Q: What is the target, and where does the binder sit on it?

A: It is an AlpA family transcriptional regulator from Pelomonas saccharophila. The binder, a nanobody, is modelled against a helix and the neighbouring strands and loops. All structures and binding changes here are computed predictions, not measurements.

Q: Here is the target sequence: MARLLRIESVLAQTGQARTTHYECVAAGTMTSPIKIGPRASAWPDDEVDAIVKARIGGATDDDLRRLVTRLHAERKALAAQREASHAA

And the starting nanobody, numbered sequentially rather than by an antibody scheme: EVQLVESGGGLVQAGGFLRLSCELRGSTVSDYLVAWFRQAPGKEREFVAGMDSDGFALEFVKGRFTISRDNAKSTVYLQMSSLKPEDTAIYFCARADSDDFYVPAEDYDYWGRGTQVTVSS

What holds them together?

A: In the binder's CDR3, D97 and D99 form salt bridges with target R39, while S98 and D99 hydrogen bond to its backbone. The backbone of D31 in CDR1 also bonds to that arginine. Binder D100 pairs with target R6, and binder Y102 rests against target K35. Binder L58, F60, F101 and V103 cover the helix around target Y22. Each trial modifies the parent, meaning the best design so far.

Q: I need a binder at least as good as the parent. Does D100P clear that bar?

A: No, it is predicted to fall short. Binder D100 has a salt bridge to target R6 and a hydrogen bond to the backbone of target S41. Proline can supply neither and restricts the loop, though the variant has no reliable pose to confirm either explanation.

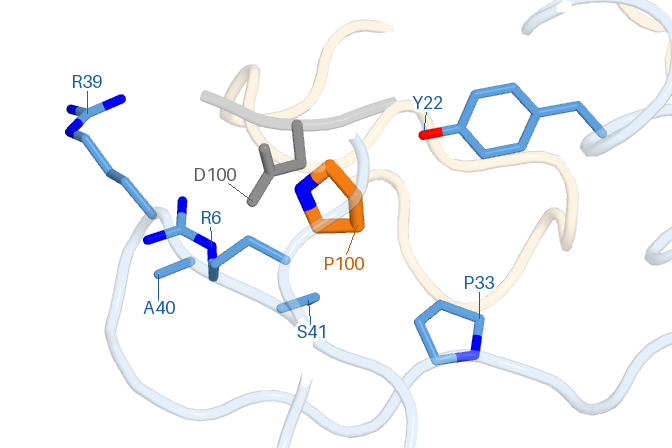
D100P, with the old side chain gray, the new one orange, and target residues including R6, R39 and S41 blue. The close-ups each come from a single predicted structure, whose polar contacts are dashed; the discussion ignores those that don't recur across predictions.

Q: What does S98D+D99G do to affinity?

A: It lowers predicted affinity. Both binder residues engage target R39 in the parent, and the variant cannot be placed with confidence. Removing the D99 salt bridge is a plausible cause, but this trial cannot separate the substitutions.

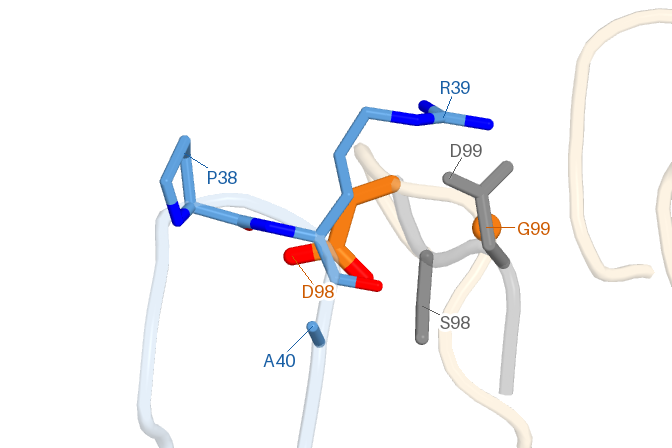
S98D+D99G laid onto the parent's pose, beside target P38, R39 and A40.

Q: Does Y32R give better affinity than the parent has?

A: No, poorer predicted affinity. Binder Y32 only grazes target R39, and arginine puts a positive charge close to it. Repulsion probably outweighs a new salt bridge from binder D52 to target R18 and a new hydrogen bond from the binder's F101 backbone to target Y22.

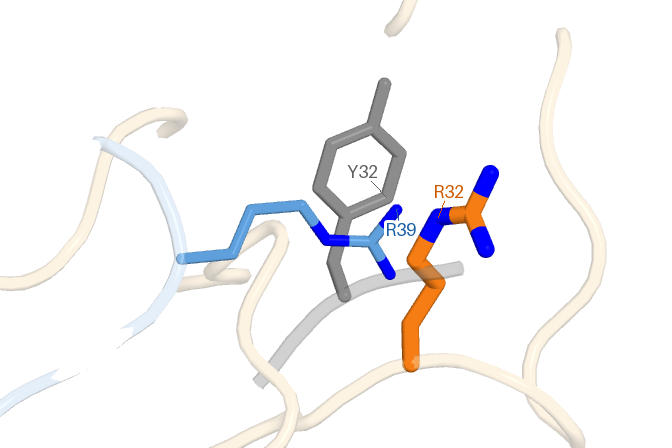
Y32R beside target R39.

Q: How does predicted affinity change with D99G alone?

A: It falls. Binder D99 holds target R39 through a salt bridge, packing and a backbone hydrogen bond, whereas glycine hardly reaches it. Binder D97 also loses its grip on that arginine, suggesting that D99 helps organize the loop around it. New packing between binder F56 and target R18 does not compensate.

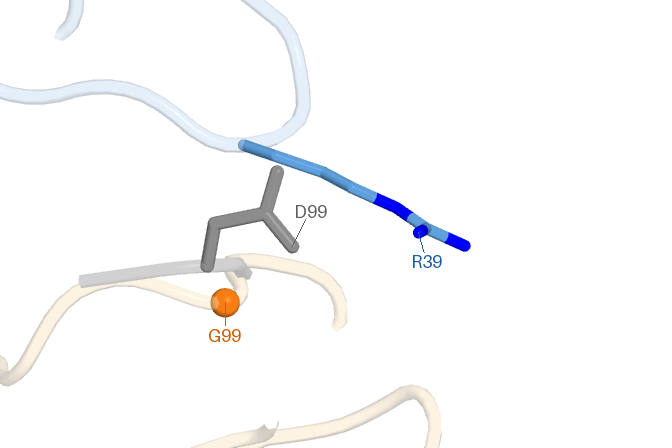
D99G beside target R39.

Q: Should I prioritize V103K when choosing binders to make?

A: No, deprioritize it; predicted binding falls sharply. Binder V103 lies against target Y22 and A26, a largely nonpolar patch. A long, charged lysine would probably be costly to bury there, although no dependable pose emerges.

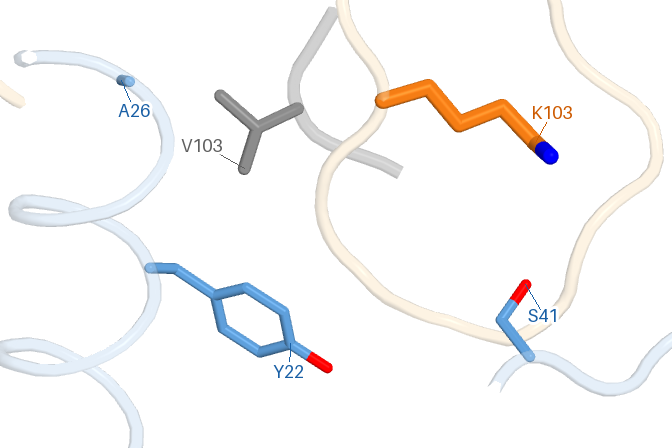
V103K with target Y22, A26 and S41.

Q: In your view, is S98A+D99N a gain or a loss for binding?

A: Seemingly a loss, as modelled. Alanine gives up binder S98's hydrogen bond to the backbone of target R39. Asparagine keeps the backbone bond and packing and hydrogen bonds to that arginine, but cannot form the salt bridge. Either substitution could be responsible, and new salt bridges from binder D52 and D107 to target R18 and K35, respectively, do not rescue the pair.

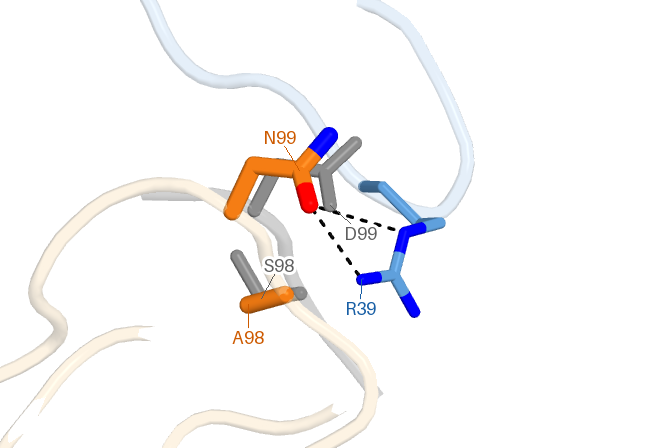
S98A+D99N beside target R39.

Q: Is S98W at least as good as the parent?

A: No, the prediction puts it below. Tryptophan trades the serine's bond to target R39 for packing against target S41, and the pose shifts. Some contacts form, but binder D100, Y102 and V103 lose theirs with target R6, K35 and Y22, respectively. The large ring appears to fit only at its neighbours' expense.

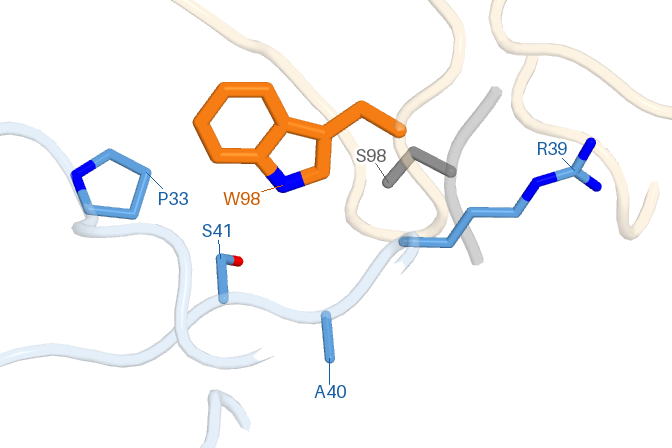
S98W among target P33, R39, A40 and S41.

Q: What does Y32F+D97H do to affinity?

A: It is expected to lower it. The pair removes the hydroxyl of binder Y32, at the fringe of target R39, and the carboxylate of binder D97, which pairs with that arginine. The lost charge seems the likelier cause, but neither substitution is isolated and the variant's pose is uncertain.

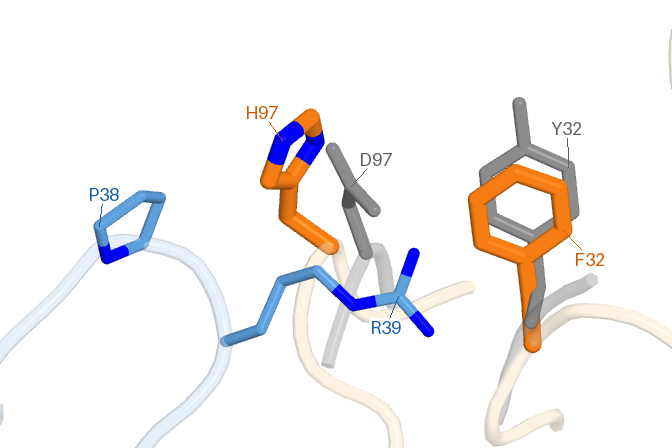
Y32F+D97H near target P38 and R39.

Q: Does D99F+D107V improve on the parent's affinity?

A: No, computed affinity is poorer. Binder D99 is closely engaged with target R39, while binder D107 only brushes target K35. No trustworthy pose results. Replacing acids with nonpolar groups plausibly suits this basic surface badly, in line with the other variants lacking D99.

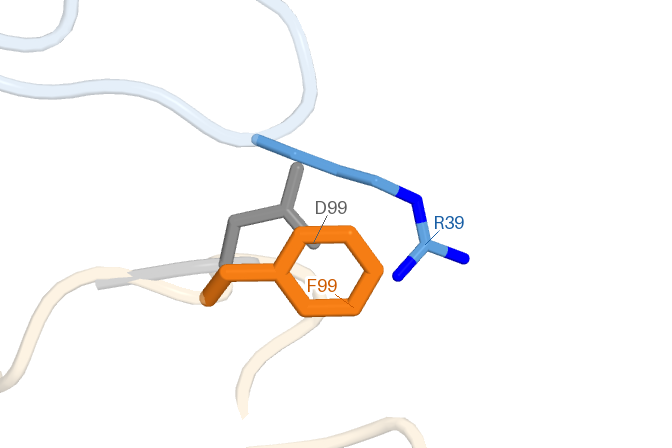
D99F beside target R39.

Q: Describe the change in predicted affinity from P104R.

A: It rises, and this variant replaces the starting design as the parent. Binder P104 has no consistent target contact, whereas arginine reaches target S32, packing against it and making a hydrogen bond. Binder F56, D100 and Y102 gain packing with target R18, A40 and P33, respectively, though binder D97 loses its packing with target R39. The long polar side chain seems to extend the interface, and removing proline may also let the loop settle differently.

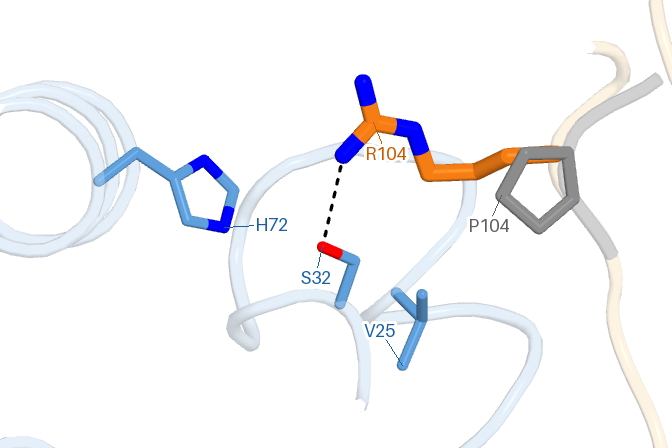
P104R with target V25, S32 and H72.

Q: Should I prioritize F101M?

A: Yes; predicted binding rises, so it joins P104R in the parent. Methionine lies against target Y22, as phenylalanine does. Binder D97 regains its packing with target R39, while binder D100 loses that with target A40. A flexible nonpolar chain may fit the tyrosine better than a rigid ring, but the contacts do not settle it.

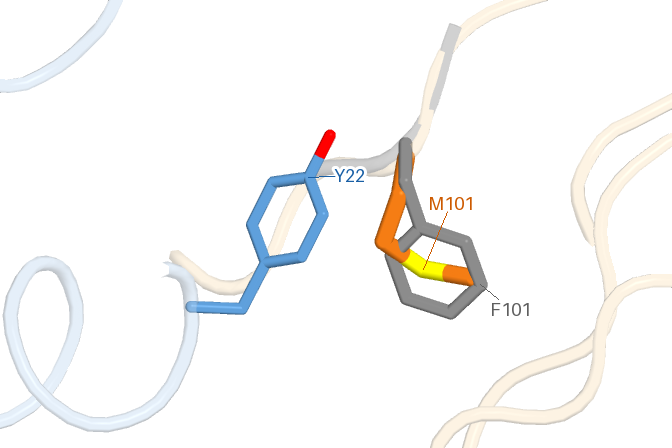
F101M beside target Y22.

Q: Is Y102R a gain or a loss?

A: A loss, going by the prediction. In this parent, binder Y102 rests on target P33 and S41, and arginine keeps only the P33 contact. The aromatic ring probably covers this surface better.

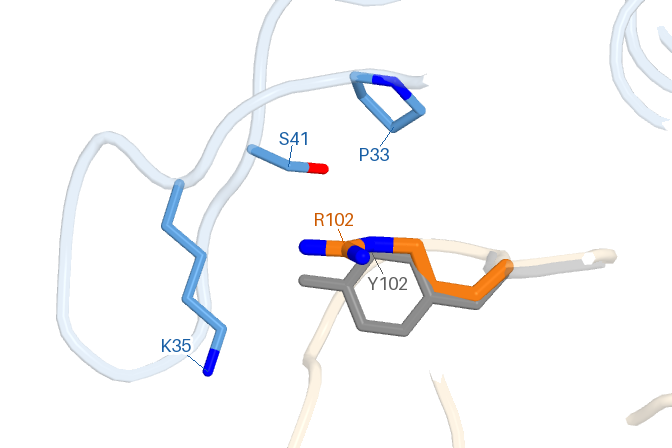
Y102R with target P33, K35 and S41.

Q: Does D31E meet the bar the parent sets?

A: Yes, it roughly matches it in predicted binding, but is not carried forward from this trial. Binder residue 31 bonds to target R39 through its backbone in both versions, which may be why a longer acidic side chain matters little.

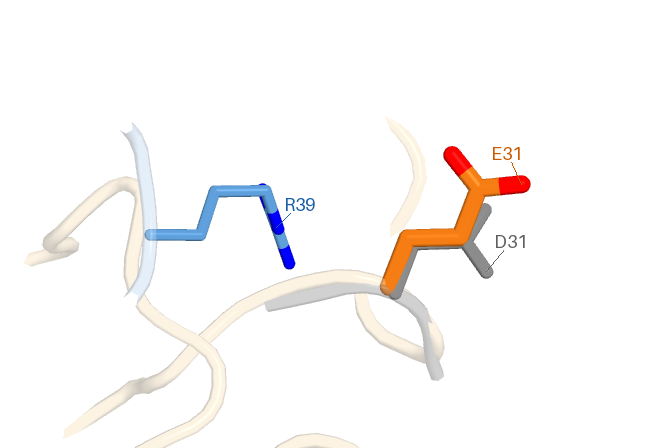
D31E beside target R39.

Q: What does L33D do to affinity?

A: It lowers predicted affinity greatly. Neither residue at binder position 33 makes a lasting target contact, yet binder D97 loses its salt bridge and packing with target R39. The leucine may support CDR3 from within the nanobody, a job a charged aspartate would do poorly.

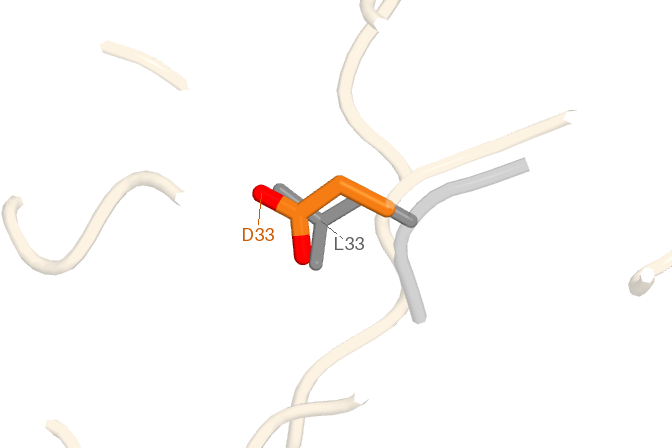
L33D, with no target residue close enough to be drawn.

Q: Does S98I give better affinity than the parent has?

A: No, much poorer modelled affinity. In this parent, binder S98 only skims target R39. Isoleucine packs against target K35 and binder D100 gains some packing, but target R39 loses its contacts with binder D97 and its backbone bond with binder D99. As with tryptophan, extra bulk seems to disturb the surrounding loop.

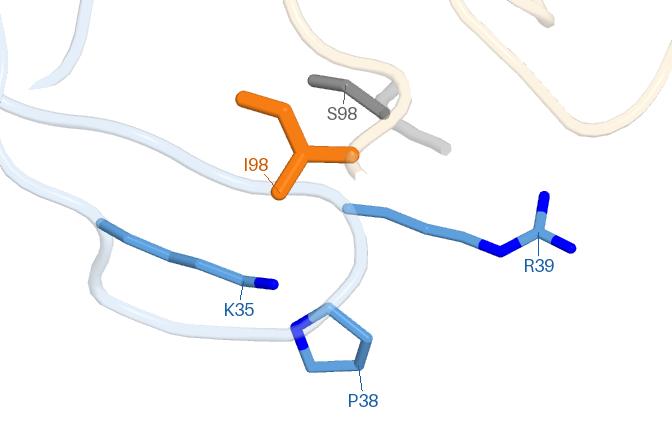
S98I with target K35, P38 and R39.

Q: How does predicted affinity respond to Y102T?

A: It falls. Binder Y102 spans target P33 and S41, while threonine maintains no target contact. Together with the arginine variant, this suggests that the position benefits from both the reach and the flat face of a ring.

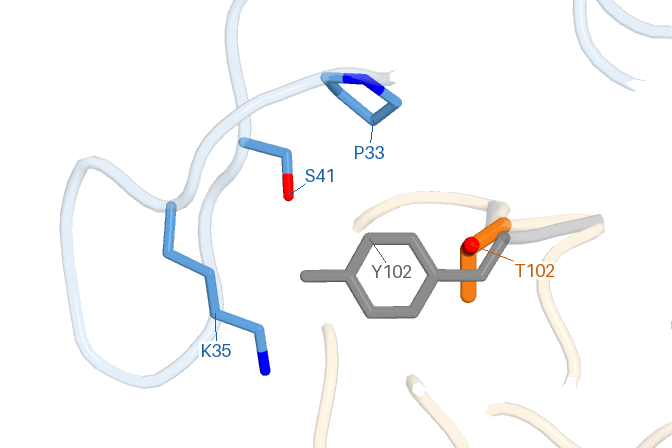
Y102T with target P33, K35 and S41.

Q: Does D31E+F56K deserve priority?

A: Yes; predicted binding rises, and both substitutions enter the parent. Binder E31 keeps the backbone bond to target R39. In CDR2, K56 lies against target R18 as F56 does, and the backbone of binder A57 gains a hydrogen bond to that arginine. This bond may outweigh the closeness of two positive charges. Since D31E alone is about neutral on the same parent, F56K probably drives the gain, though it is not tried alone.

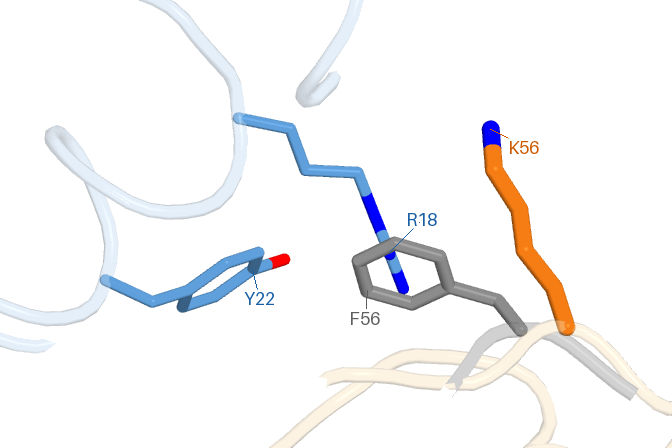
F56K near target R18 and Y22.

Q: On this parent, is S98I a gain or a loss?

A: A large predicted loss again. Isoleucine exchanges the serine's glancing contact with target R39 for packing on target K35. Target R39 loses its salt bridge with binder D97 and its backbone bond with binder D99. Binder D100 gains a hydrogen bond to target S41 but loses its salt bridge to target R6. The repeat suggests that this position needs to stay small.

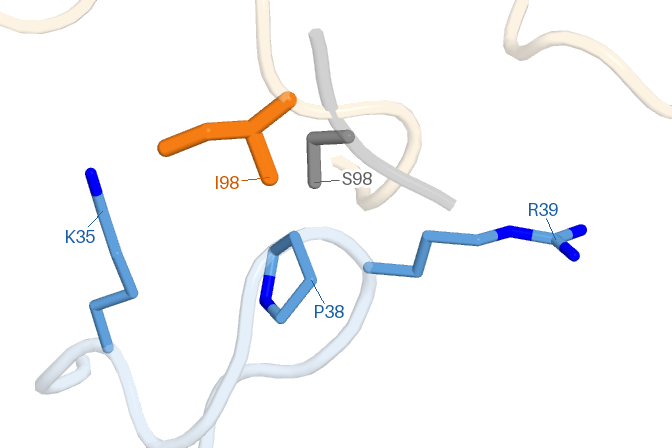
S98I beside target K35, P38 and R39.

Q: Which design comes out best overall?

A: The one carrying D31E+F56K+F101M+P104R, which has a confidently modelled interface and is predicted to bind far better than the start. Its sequence is: EVQLVESGGGLVQAGGFLRLSCELRGSTVSEYLVAWFRQAPGKEREFVAGMDSDGKALEFVKGRFTISRDNAKSTVYLQMSSLKPEDTAIYFCARADSDDMYVRAEDYDYWGRGTQVTVSS

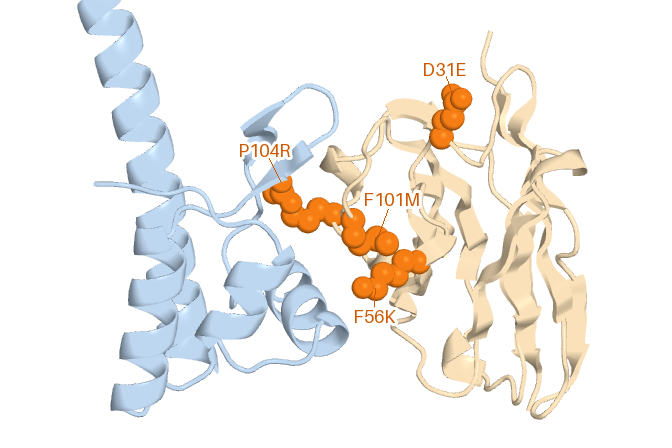
The whole final complex, with the target pale blue, the binder pale orange and the side chains that differ from the start as orange spheres.

Q: What does this target want from a binder?

A: The predictions favor an acidic CDR3 facing the target's arginines, with binder D97 and D99 around target R39 and binder D100 at target R6. They also favor nonpolar cover for the helix around target Y22, supplied by binder M101 and V103 alongside the unvaried L58 and F60. Binder K62, also unvaried, pairs with target E23 in the final model.

Around that core, they prefer tyrosine at binder position 102 against target P33 and S41, and arginine at 104 reaching target S32. Lysine is probably preferable at binder position 56, beside target R18, while either acid serves at 31.

They argue against removing the binder's acids at 97, 99 or 100, adding bulk at 98, placing positive charge at 32 or 103, or replacing L33 with an acid. A new contact is generally not expected to repay a weakened hold on target R39.